User: What surface does this nanobody cover on its target, a cysteine-rich secretory protein family protein from Chloroflexota?

Target: MPAAVSQPREFVSVEDRAVELLAAMNAARAQAGLEPLTWDSDLAAVALARAGDLIEHDYFDHYGPDGRSAFSELAARGIRYGLAGENLARNNYAEAKTVQAAFQGLMGSPGHRANILEPRFSRVGVAAVRAGRVWLYVTIFTD

Starting nanobody: DVQLQASGGGSVQAGGSLRLSCVASQNINIGYIMGWYRQVPGSQRERVALIGSGLTRYAGSVEGRFTISRDNAKNSIYLQMNNLKPEDSAVYYCRAFNLETYWGQGTQVTVSS

Computed backbone of the complex, before any changes:
């Protein structure tokens, strides 16, 4: 089958925006007297897989149409944790503004802010992807 | 505001080494990612290395030759540059960022063949 006929929805991973969101979250944690989250490459891979799934199946939720989630992905990869969480953000701001918009939106959402400020979390992975005009951020937290 | 001072540039022969230093005016180890970037005239600044929050990254062209490190007590990061090549010649800048970005002054590195 030609790739052009069955191509999945296109997106590009932009690690610099993911790293910038991590830095913003750790600034917020420092202001709250918490230890910084530490980047974990296995969690970043989960975040990227989640971002791809959200785009490919056109949904914006912690659970996909087939019941897949960050938690099932963590389990499938054998990643151990006592506590885990997921934050999702999207916006269509320009590249220079997109991280600030994502961070401000997450902090303005009580559930997302609670994950960012959870004292039990210590490890984190972030994916930042662009699909067309849309920026999508997936953050996976564990202890 | 955070002020960054980069230093340690100079001229060396190919195969030589240099160590760049970047000192921050305040403690930025919590909540900031720090890094080194370089620029040749007519090009965009390119990322060379990052450090912070458990993350270390290198450009493919410098991996294995350059090492980024941090001294929290001195609010400093360093770039140890070994086995230097003429294509490493550039102005090197340090950066500290979270939502805000702060750049240091450049320090010139010149590698002769």

Reply: It covers the target's helix from E15 to A30, the following loop through W39, and a second helix near F103. All structures and outcomes here are computed rather than measured. Numbering runs sequentially along each chain, not by an antibody scheme.

User: What happens to affinity when S53P is introduced into the binder's CDR2?

Reply: S53 touches target L22 and hydrogen-bonds to N26 and, backbone to backbone, to W39. Predicted affinity rises, making this design the parent for further mutations. Proline keeps the W39 bond and rests against target P36; its ring may stiffen the loop in a suitable shape.

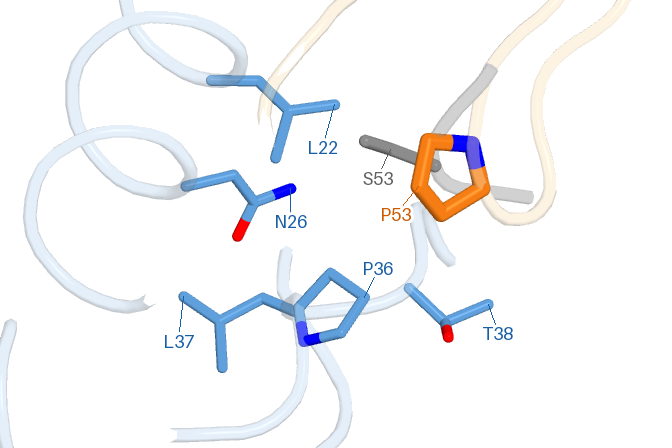
S53P, with the old side chain gray, the new one orange, and target L22, N26, P36, L37 and T38 blue. Here and below, any dashes link polar atoms that lie close in one sampled model; the text counts only contacts that most of the models share.

User: Would G54V make a stronger or a weaker candidate?

Reply: G54, in CDR2, grazes target T38 and W39. Much weaker, the prediction suggests. Valine finds no steady contact, the binder shifts, and P53 loses target P36 and W39. This turn may need glycine's small size or backbone freedom.

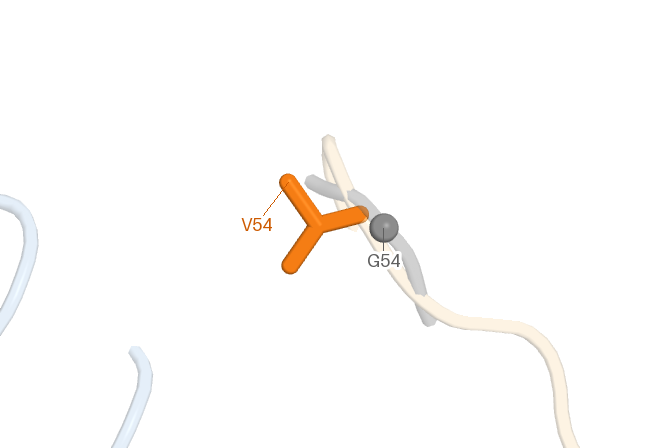
G54V, with the old binder laid onto the new pose and no target residue close enough to draw.

User: How does G31Y in CDR1 affect binding strength?

Reply: G31 lightly brushes target A23, N26 and A27. Computed strength is essentially unaffected, so the parent stays. Tyrosine lies against target N26, A30 and P36 and hydrogen-bonds to the L34 backbone. The contacts don't explain the lack of gain.

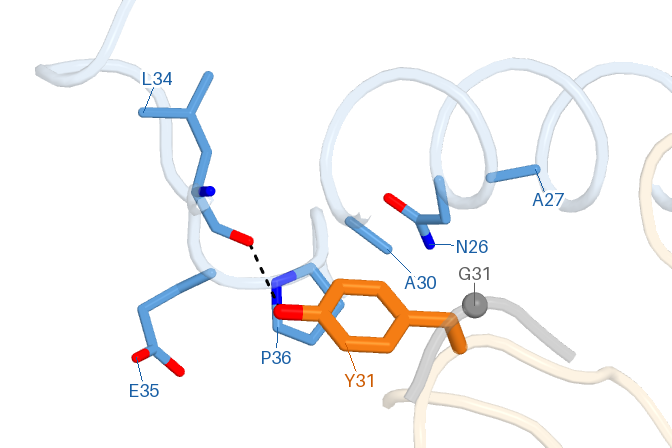
G31Y beside target N26, A30, L34 and P36.

User: What does R57Y in CDR2 do to affinity?

Reply: R57 rests against target E15 and forms a salt bridge with it. Predicted affinity falls sharply. Tyrosine has no lasting contact, the pose moves, and P53's bond to target W39 goes. The charge pair probably helps anchor CDR2.

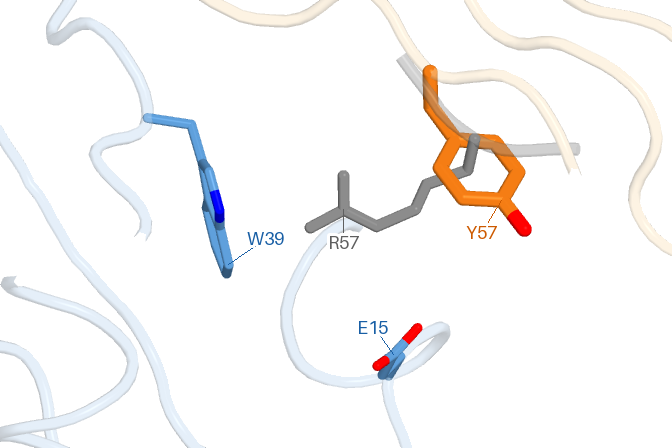
R57Y with target E15 and W39.

User: Is a design with R57Q and L99T stronger or weaker?

Reply: R57 pairs with target E15, while L99 in CDR3 sits against target A24, Q100 and F103. Weaker, by prediction. Glutamine only skims target V19 and W39, and threonine meets target V99 and Q100. Lost charge pairing, reduced hydrophobic contact or both could be responsible.

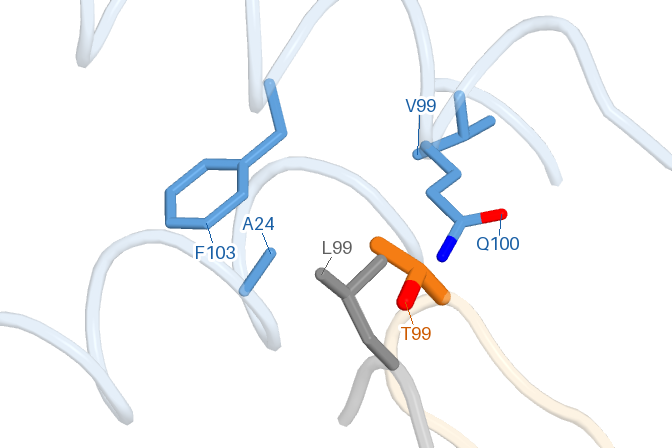
L99T among target A24, V99, Q100 and F103.

User: Identify the impact of R57F on binding strength.

Reply: This again replaces the partner of target E15. Modelled strength decreases. Phenylalanine makes no stable contact, and P53's bond to target W39 is lost. Binder R47 picks up E15, apparently without making up for the missing arginine.

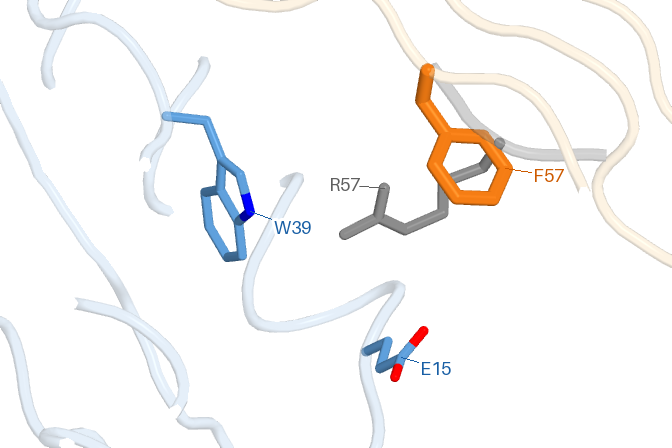
R57F with target E15 and W39.

User: What happens to affinity with L55G and R57Q together?

Reply: In CDR2, L55 covers target V19 and W39, and R57 pairs with target E15. Expected affinity falls steeply. No reliable pose emerges, so new contacts can't be read. Removing both a hydrophobic contact and a salt bridge may leave the loop too little grip.

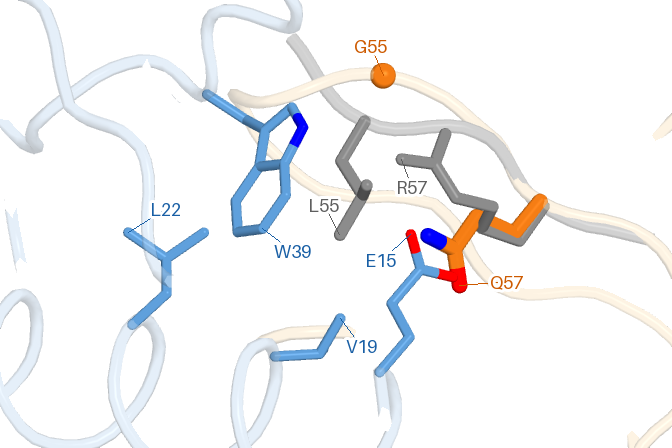
L55G and R57Q laid onto the earlier design's pose, with target E15, V19, L22 and W39.

User: Would L99I be a stronger or a weaker candidate?

Reply: L99 touches target A24, Q100 and F103. Neither; it seems equivalent in the prediction and isn't kept. Isoleucine retains A24 and F103, suggesting that either aliphatic shape suits this nonpolar patch.

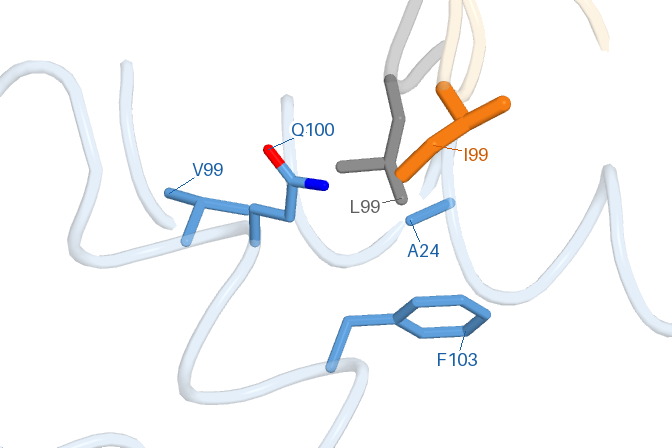
L99I among target A24, V99, Q100 and F103.

User: How do P53S and G54L together affect binding strength?

Reply: P53 touches target P36 and bonds to the W39 backbone, while G54 grazes target T38 and W39. Predicted strength decreases greatly. The binder shifts, leaving serine without a steady partner and leucine against P36. The resemblance to G54V suggests that bulk at 54 is costly, though losing proline may contribute.

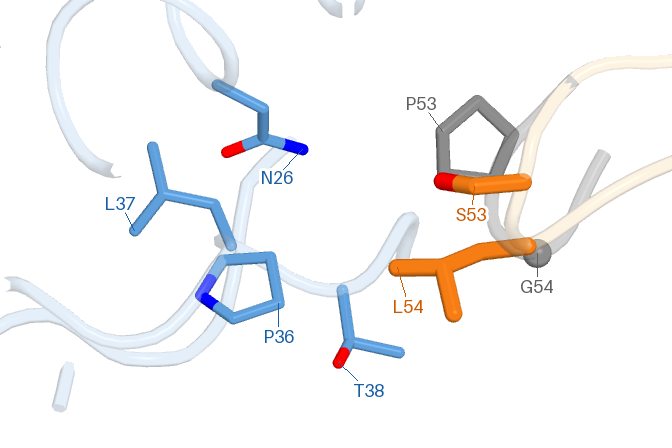
P53S and G54L, with the old binder laid onto the new pose, near target N26, P36, L37 and T38.

User: What happens to affinity when CDR1 takes both I30R and G31Y?

Reply: I30 just reaches target A30, and G31 brushes target A23, N26 and A27. Computed affinity rises, and this becomes the parent. Arginine forms a salt bridge with target E35 and leans on P36, while tyrosine repeats its earlier contacts. Since G31Y alone changes little, the new charge pair likely makes the difference, at least with tyrosine beside it.

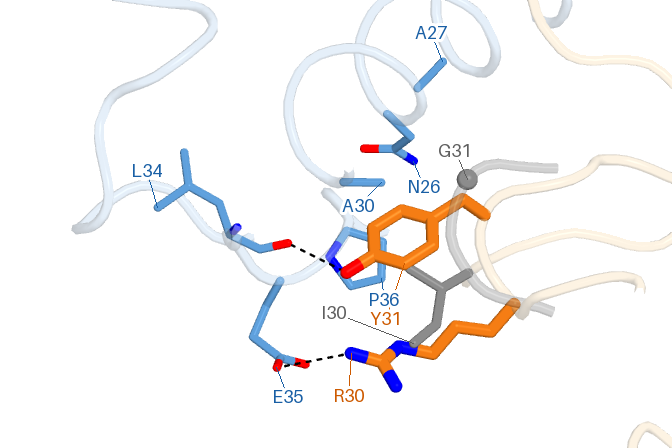
I30R and G31Y with target N26, A30, L34, E35 and P36.

User: Would Y31N be stronger or weaker?

Reply: Y31 lies across target N26, A30 and P36 and bonds to the L34 backbone. Weaker, as modelled. Asparagine keeps only A30, probably being too short to span helix and loop.

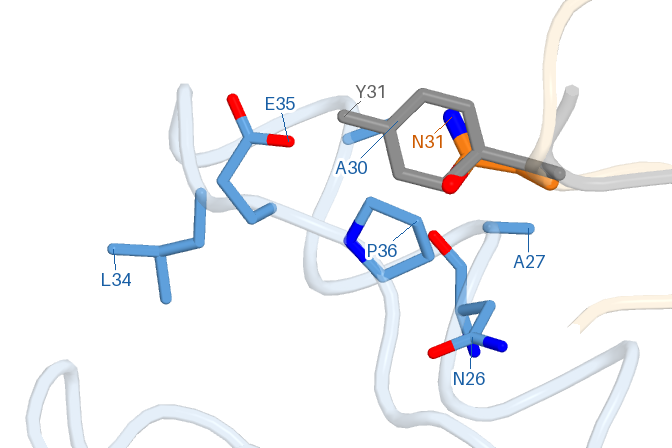
Y31N with target N26, A30, L34 and P36.

User: Identify the impact of N98E in CDR3.

Reply: N98 nestles against target A23 and A27. Predicted binding strength decreases. Glutamate scarcely reaches A23, and binder Y31 loses target N26. A negative charge probably fits poorly against alanines on an already acidic helix.

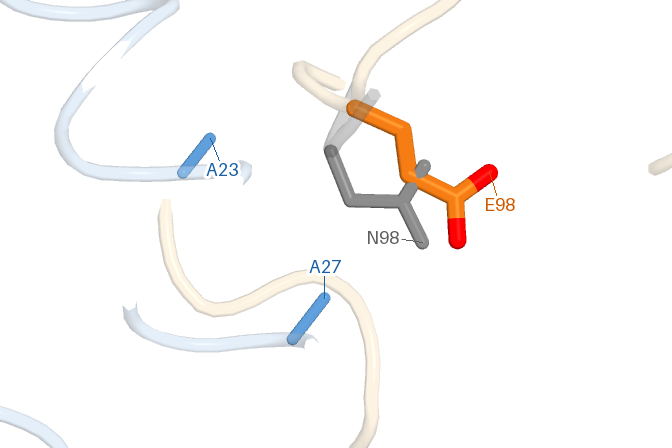
N98E with target A23 and A27.

User: What do Y31R and R57L together do to affinity?

Reply: Y31 spans target N26, A30, L34 and P36, and R57 pairs with target E15. Modelled affinity falls. The new arginine merely brushes target A27, leucine grazes E15 and V19, and binder R30 loses its bridge to target E35. Either mutation could be costly, as other replacements at each position suggest.

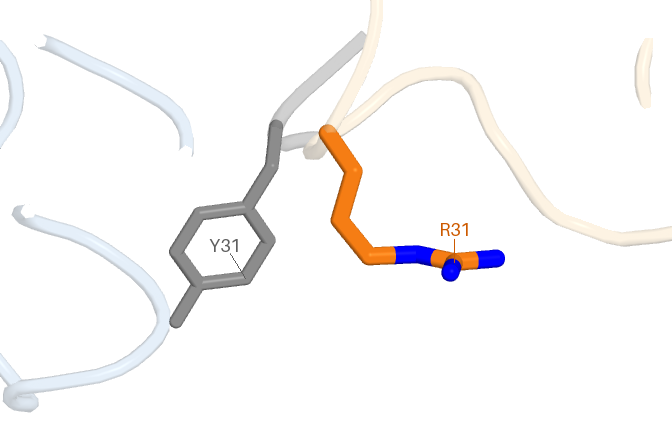
Y31R, with the old binder laid onto the new pose and no target residue near enough to draw.

User: Is F97M in CDR3 a stronger or a weaker candidate?

Reply: F97 sits on target V19, E20 and A23. Stronger, the prediction suggests, and it becomes the parent. Methionine keeps V19 and E20, while target D16 gains a hydrogen bond from binder Y37 and a salt bridge from binder R95. Dropping the rigid ring may let these neighbors settle closer.

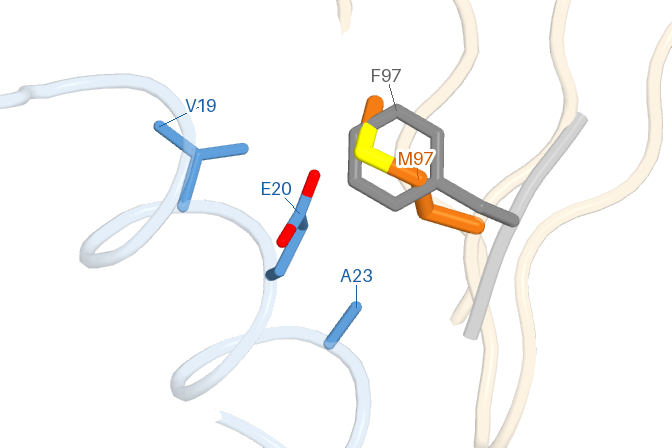
F97M against target V19, E20 and A23.

User: How does M97I affect binding strength?

Reply: M97 touches target V19 and E20. Expected strength is about unchanged, so methionine stays. Isoleucine meets target E20 and A23, suggesting that another medium-sized hydrophobic side chain serves equally well.

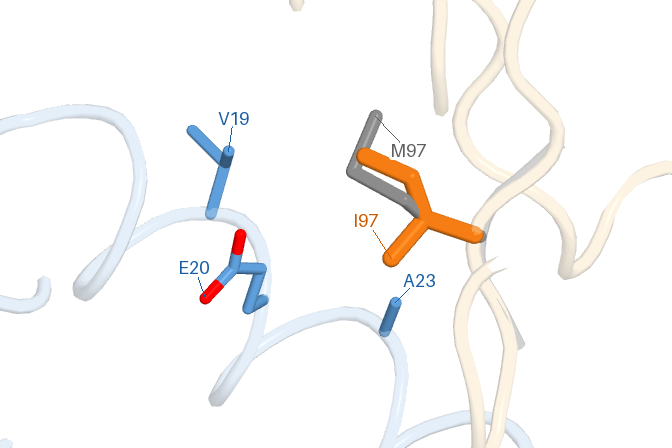
M97I against target V19, E20 and A23.

User: Which design is best overall, and what does this target want from a binder?

Reply: The best carries I30R, G31Y, S53P and F97M. It is predicted to bind far better than the start, with a confidently modelled interface.

Its sequence: DVQLQASGGGSVQAGGSLRLSCVASQNINRYYIMGWYRQVPGSQRERVALIGPGLTRYAGSVEGRFTISRDNAKNSIYLQMNNLKPEDSAVYYCRAMNLETYWGQGTQVTVSS

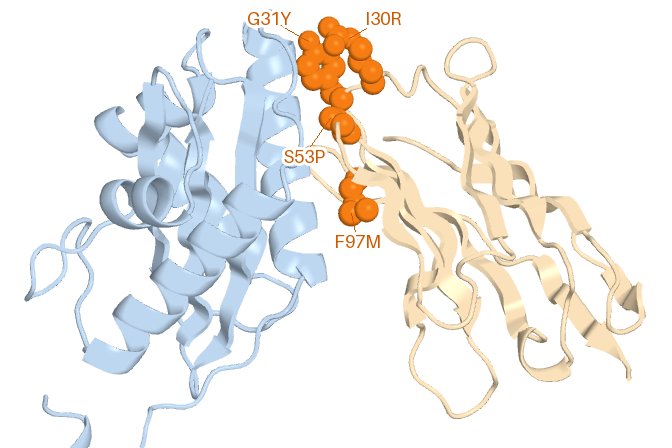
The final complex, target pale blue and binder pale orange, with side chains that differ from the start as orange spheres.

The predictions favor positive side chains facing the target's acids: binder R57 at E15, framework R47 at E15 and D16, R95 at D16 and E20, and R30 at E35. Between these they favor hydrophobic cover, with binder I33, L50 and L55 around target V19, methionine or isoleucine at 97, and leucine or isoleucine at 99 against target F103. Along the target's loop, they favor binder Y31 alongside R30, and P53 followed by glycine, preserving the backbone bond to target W39.

They argue against bulk at binder position 54, uncharged replacements for R57, asparagine at 31 and glutamate at 98.